The site on this SRPBCC family protein from Microbacteriaceae posed a problem of fit. It was lined mostly with aromatic and aliphatic side chains, which offer surface to bury but little sense of direction, and its polar footholds were largely exposed backbone.

Target sequence: MHTAERRIAVSPAVVVRVLSDARSLAAWNPALGPIRPADARVVVGRPYRTVIRGFLPAVVTFTRVDETAVEYRLEGAGAQETGRWLIDRTADGASVVTHAFEHAGALLVVFRRAFVLVADWRLERLDHEARALVA

Starting minibinder: SNEPYLYFYLFIKKLLLNDPREALKDPNITKEVVKEALKELSEEVIKELLIVLKNLQKKYPNDELVKSVIKEVEKGLKKKEKENAKKKKKKKN

A model of the two together, with the target as the first chain:
Amino acid sequence: MHTAERRIAVSPAVVVRVLSDARSLAAWNPALGPIRPADARVVVGRPYRTVIRGFLPAVVTFTRVDETAVEYRLEGAGAQETGRWLIDRTADGASVVTHAFEHAGALLVVFRRAFVLVADWRLERLDHEARALVA
Amino acid sequence: SNEPYLYFYLFIKKLLLNDPREALKDPNITKEVVKEALKELSEEVIKELLIVLKNLQKKYPNDELVKSVIKEVEKGLKKKEKENAKKKKKKKN
Repeated sequence: MHTAERRIAVSPAVVVRVLSDARSLAAWNPALGPIRPADARVVVGRPYRTVIRGFLPAVVTFTRVDETAVEYRLEGAGAQETGRWLIDRTADGASVVTHAFEHAGALLVVFRRAFVLVADWRLERLDHEARALVA
Repeated sequence: SNEPYLYFYLFIKKLLLNDPREALKDPNITKEVVKEALKELSEEVIKELLIVLKNLQKKYPNDELVKSVIKEVEKGLKKKEKENAKKKKKKKN
């Protein structure tokens, strides 16, 4: 399992808005191509089609979307991921976001060490996108 | 390091984490590197790898590196299947 944590100087509502906007997911998460359908707010249980790294077809399904958590499953041939974003509000109204994800399948398990920095990278890009939204 | 597995690992890392076009230009991926790296991988891993590579080939159908890697992975998969079949026969005896 890969995990990281980052303080983000925006409210939990803004964090959830970025995490749940299918129109912009590919803009800050470089693993994902454009999401279809391009819902402004993802619907729990609805399949969202994408192409990983521009060549690997996959489906994202969100299993929870609220101000405390966004949870999802990504399913592609040879690439399966289950992940979550846990969102804690700070006393000054900002967010502490914990991202965790796991890979399944023999291929990705063998290459597990290649992904050790990915949770940190995703949080950095989320932080940038969230702050840009309110700037 | 000169280890074929390391060169192959970095190639796969480029495909999965970076821009796959960088992987297509990788100067270290030879038939010999692929052949040796596959010795370290299970049949199940090689099957999943082949699925990923075939999707890459759909994106870049005329890329000679992709064609070459897929051919070598297919050869390696057949070899692993034969080796595992022999192991099952030895256990039965």

All structures and binding outcomes here were computed, with no affinity measurements behind them.

In the starting model, the binder's first helix lay against target Phe111, Ala114 and Phe115, with hydrogen bonds to Arg53 at its far end. Its fourth helix ran from the target's Ala106 and Leu107 to Phe55. Each round made swaps in the template, the best design up to that point.

Y9W/K13L/L17I was, by prediction, a severe impairment. Binder Tyr9 had hydrogen-bonded to the backbone of target Ala114, which binder Lys13 and Leu17 also touched. Tryptophan lacks tyrosine's hydroxyl and may have broken that bond, but the variant had no reliable pose, and no one swap could be blamed.

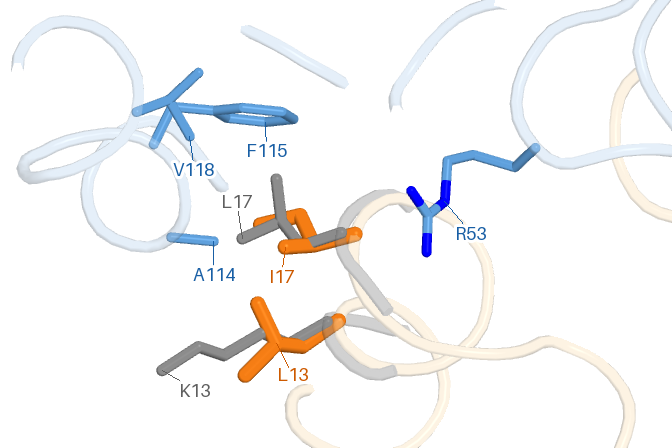
L17I and K13L near target Arg53, Ala114, Phe115 and Val118, with old side chains gray, new ones orange and target residues blue. These views use one predicted model apiece and draw its polar contacts as dashes; a bond that most other predictions lack is treated as absent in the text.

Benchmarked against the template, L16V ranked far lower for predicted binding. Binder Leu16 had rested on target Phe115 while its backbone bonded to Arg53. Valine is shorter and less comfortable in a helix, so it may have fallen short of the ring or disturbed that backbone, though the model was too uncertain to show either.

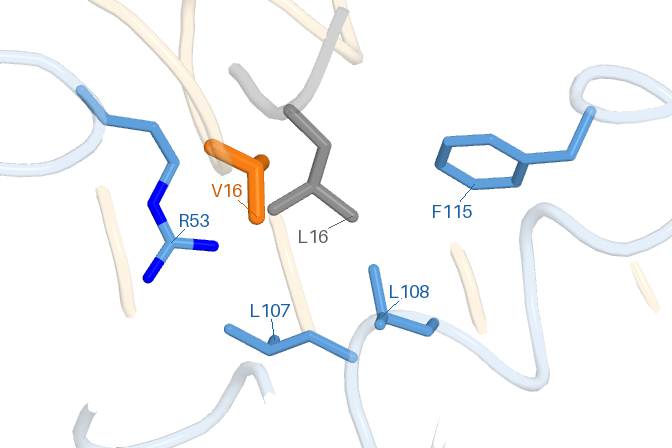
L16V beside target Arg53, Leu107, Leu108 and Phe115.

With K13D/E44P/L49R, the binder appeared to bind much less tightly, and its placement became uncertain. Binder Lys13 had touched target Ala114, Glu44 had met Ala106, and Leu49 had grazed Leu107. Charges close to nonpolar surface and a proline in the fourth helix were all plausible costs.

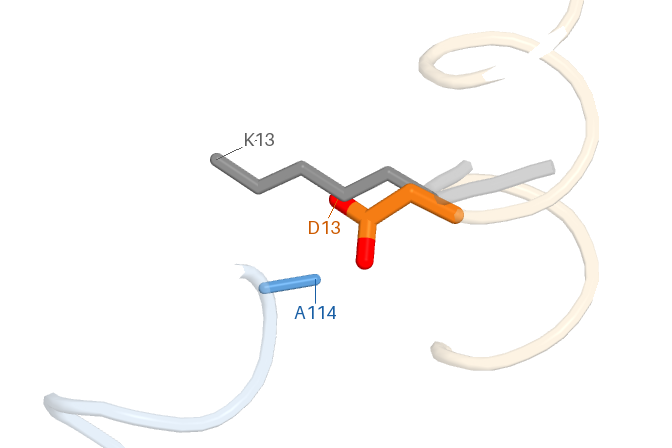
K13D near target Ala114, overlaid on the earlier pose.

Carrying Y5F/L17P/L56E, the binder was expected to bind far less readily. Binder Tyr5 had only brushed target Val110, but Leu17 had covered Ala114 and Phe115, and binder Leu56 had leaned on Phe55. With no dependable pose to inspect, the suspects were a helix-distorting proline and a carboxylate beside an aromatic face.

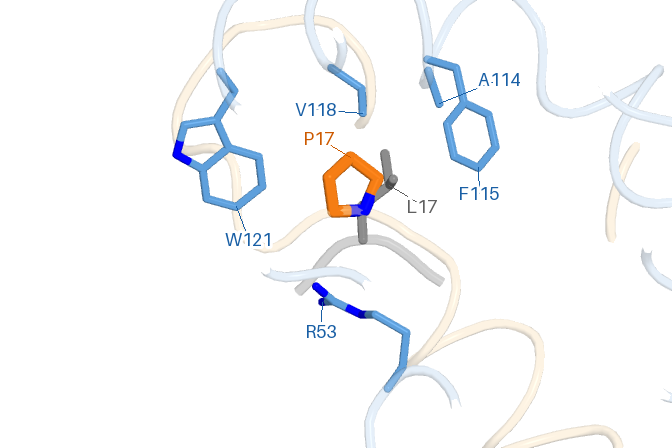
L17P among target Arg53, Ala114, Phe115, Val118 and Trp121.

In a word, the prediction for L56I was worse. The binder's isoleucine still met target Phe55, as leucine had, and binder Asn55 now reached that ring too. The contacts did not explain the decline; branching close to the backbone may have suited this helix less well.

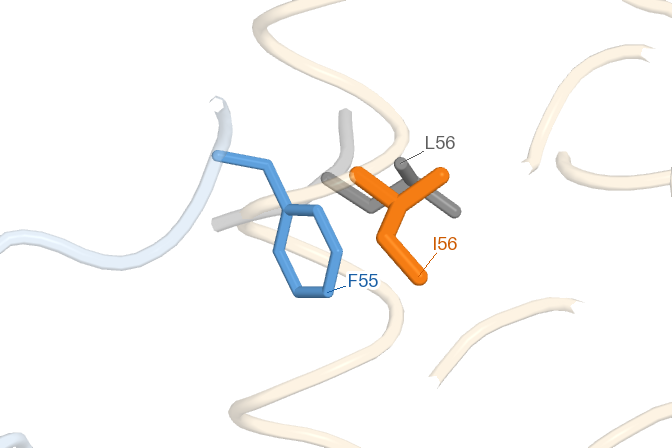
L56I against target Phe55.

P20W/E44M/E48L was a probable heavy loss, with no trustworthy pose. Binder Pro20 had touched target Phe55, and Glu44 had touched Ala106. Binder Glu48 had hydrogen-bonded to the backbone of target Ala106 and Leu107. A leucine side chain cannot do that, so it may have left those polar groups without a partner.

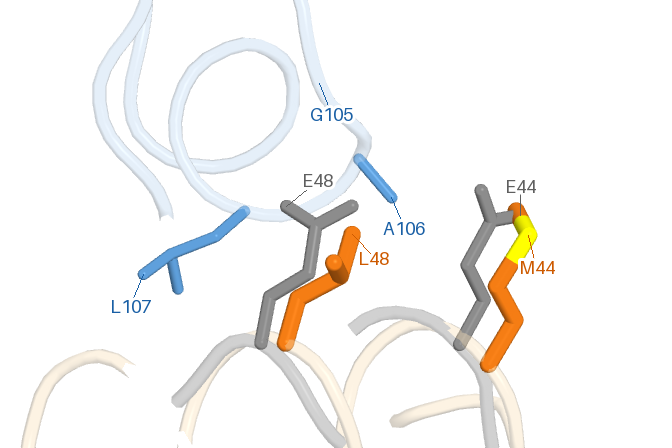
E48L and E44M by target Gly105, Ala106 and Leu107, overlaid on the earlier pose.

Set against the template, L16M/L41F/E48F ranked much lower for computed binding and could not be placed with confidence. Binder Glu48 again lost its carboxylate, Leu16 became more flexible beside target Phe115, and Leu41 grew bulkier near Val110. The repeat cast suspicion on losing Glu48 without isolating it.

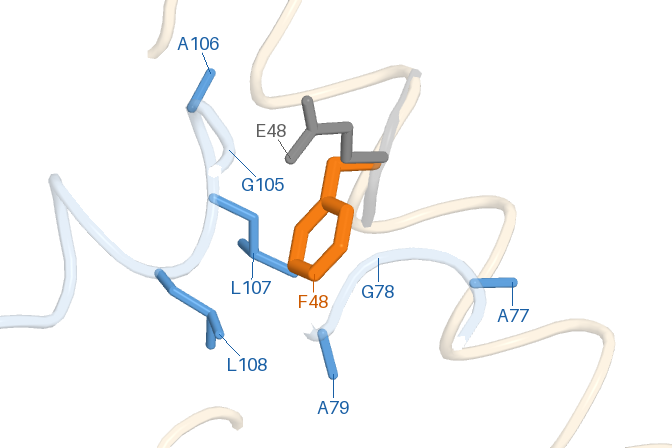
E48F near target Ala77 to Ala79 and Gly105 to Leu108, overlaid on the earlier pose.

With Y5F/N55A/K59R, the modelled binder appeared to hold the target more tightly, and this became the template. Binder Phe5 still just skimmed target Val110, while Ala55 gave up asparagine's close contact with target Leu56. Binder Arg59 kept target Phe55 but left Gly54, and binder Val52 gained Gly78. Arginine's flat guanidinium can stack on aromatic rings, one possible source of the shared gain.

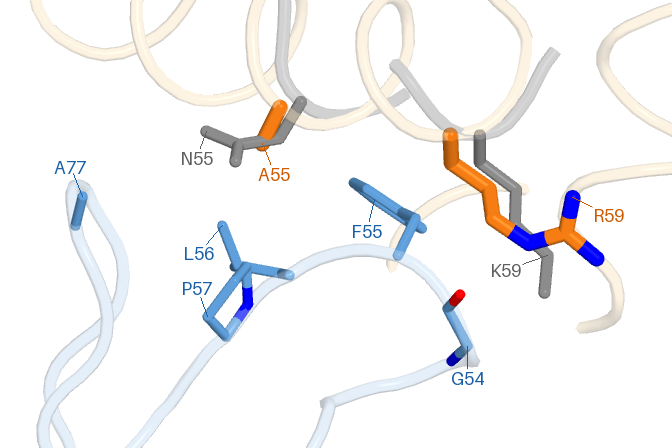
N55A and K59R beside target Gly54, Phe55, Leu56, Pro57 and Ala77.

K13S left the binder predicted to bind about as before, and it was not kept. Serine only grazed target Phe111 and Ala114, where lysine had lain against Ala114. Binder Tyr9 gained hydrogen bonds to the backbone of target Val110, Phe111 and Arg113, with no net benefit. The long lysine side chain seemed dispensable.

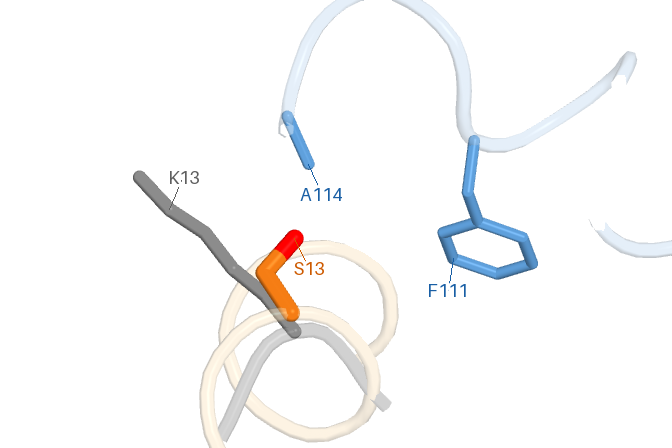
K13S near target Phe111 and Ala114.

The computed verdict on P20A/E48V/L56V was much worse, with no credible pose. Binder Pro20 and Leu56, both partners of target Phe55, were shortened, and Glu48 gave way to another side chain unable to hydrogen-bond. Either thinner cover on the ring or the lost polar anchor could have been responsible.

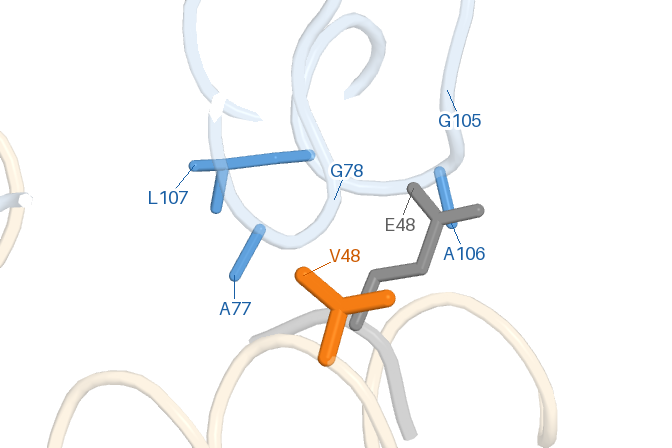
E48V near target Ala77, Gly78, Gly105, Ala106 and Leu107.

Y9I/L17Q/A55R came out as a likely major setback, and its binding mode was unresolved. The binder lost the Tyr9 ring from target Phe111, along with its hydroxyl. Polar glutamine replaced Leu17 beside target Phe115, and a long arginine replaced Ala55 near target Phe55 and Leu56. Any of these might have spoiled the fit.

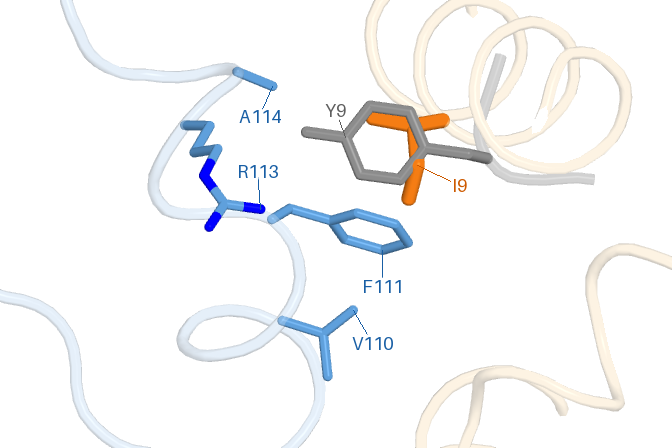
Y9I beside target Val110, Phe111, Arg113 and Ala114.

Compared with the template, V45A ranked higher for predicted binding and replaced it. Binder Val45 had touched target Ala106, Leu107 and Val110; alanine kept only Ala106. However, binder Leu41 now settled on target Val110, and Leu15 on Phe55. The smaller, helix-favoring residue may have let the binder seat more closely.

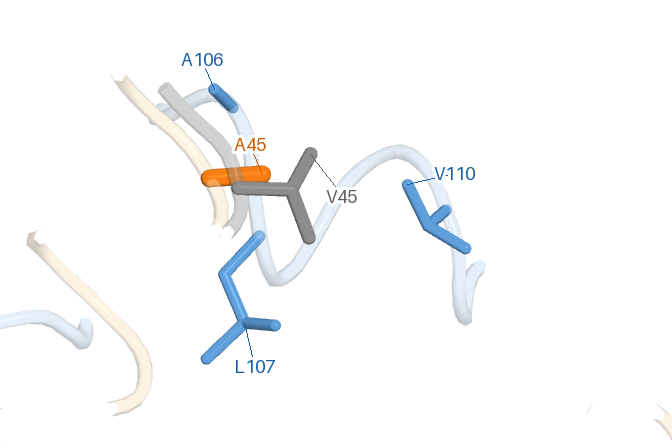
V45A facing target Ala106, Leu107 and Val110.

With A55N, the binder appeared to bind about as tightly, so the template stood. The restored asparagine reached target Leu56 and Pro57, but binder Leu15 lost Phe55 and Val52 lost Gly78. This apparent trade suggested that alanine had not been essential to the earlier three-swap gain.

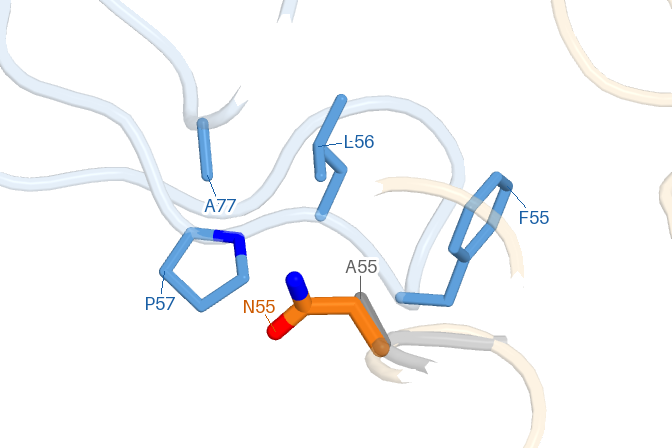
A55N near target Phe55, Leu56, Pro57 and Ala77.

Bearing I12M/E44V/R59Y, the binder was expected to bind much as before, and the swaps were dropped. Each new side chain kept its target partner: Met12 with Phe111, Val44 with Ala106, and Tyr59 with Phe55. Binder Phe8 gained target Phe111 and Leu16 gained Leu108 and Phe111, while Val52 lost Gly78. These positions looked tolerant, though opposing effects could have cancelled.

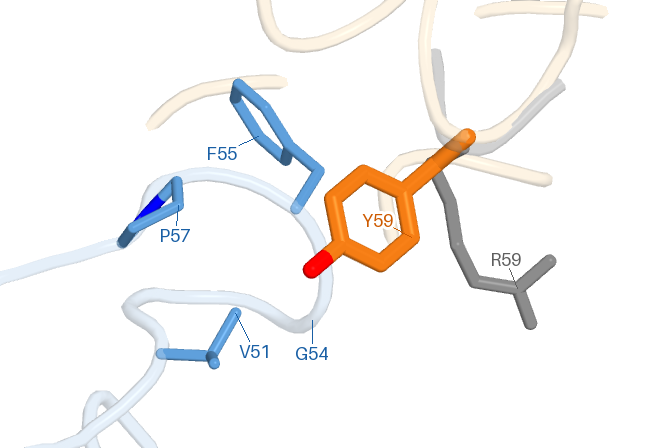
R59Y beside target Val51, Gly54, Phe55 and Pro57.

L16K, in short, was predicted to be far worse and gave no convincing pose. It put a charge where binder Leu16 had covered target Phe115. Lysine has the length that valine lacked, so the two results suggested a need for both reach and nonpolar character.

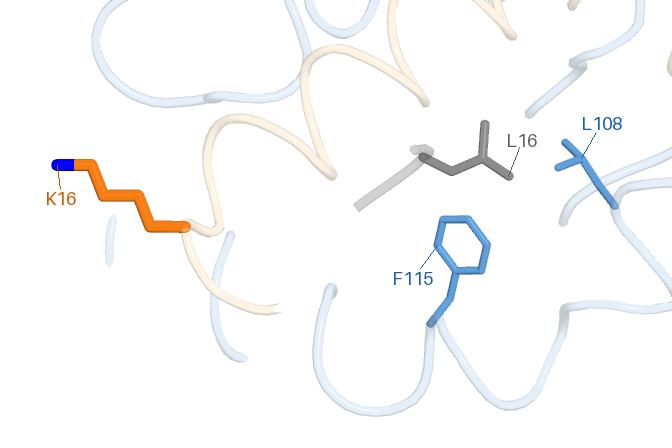
L16K near target Leu108 and Phe115, overlaid on the earlier pose.

L16F/L17V/A55N was a probable improvement and became the template. Binder Phe16 spanned target Leu108 and Phe115, although its backbone bond to Arg53 was lost. Binder Val17 kept leucine's contacts, including its own bond to Arg53, and added target Val118 and Trp121. Binder Asn55 met target Phe55, Leu56 and Pro57, while Phe5 and Phe8 gained Phe111, and Tyr9 gained Arg113. A55N alone had been neutral, which pointed to the first-helix pair without separating them.

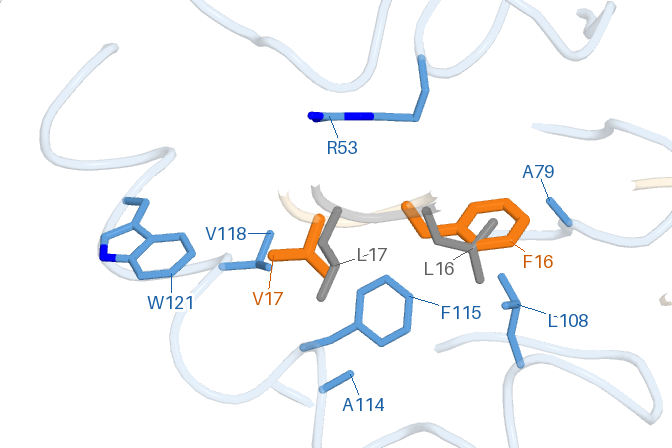
L17V and L16F among target Arg53, Ala79, Leu108, Ala114, Phe115, Val118 and Trp121.

That design was the best overall, with a confidently modelled interface and far better predicted binding than the start. Its net changes were Y5F/L16F/L17V/V45A/K59R.

Final sequence: SNEPFLYFYLFIKKLFVNDPREALKDPNITKEVVKEALKELSEEAIKELLIVLKNLQKRYPNDELVKSVIKEVEKGLKKKEKENAKKKKKKKN

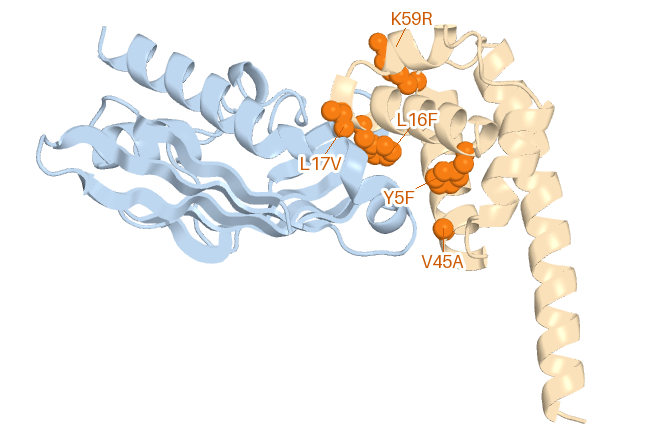
The final complex, with the target pale blue, the binder pale orange and side chains that differ from the start as orange spheres.

The predictions favored a broad nonpolar face on the binder's first helix. Aromatics at positions 5, 8 and 9, with Ile12, gathered around target Phe111. A large hydrophobe at binder position 16 covered target Phe115, next to a compact aliphatic residue at 17.

On the fourth helix, they favored alanine at 45 and leucine at 56, with arginine or possibly tyrosine at 59 to help cover target Phe55. Binder Tyr9 and Glu48 supplied hydrogen bonds to the target's backbone and looked worth keeping, although neither was ever swapped alone. Binder positions 13 and 55 allowed some latitude.

The clearest things to avoid were a short or charged side chain at binder position 16 and isoleucine at 56. Prolines introduced into either helix and nonpolar replacements for Glu48 were also disfavored, on the weaker evidence of combined swaps.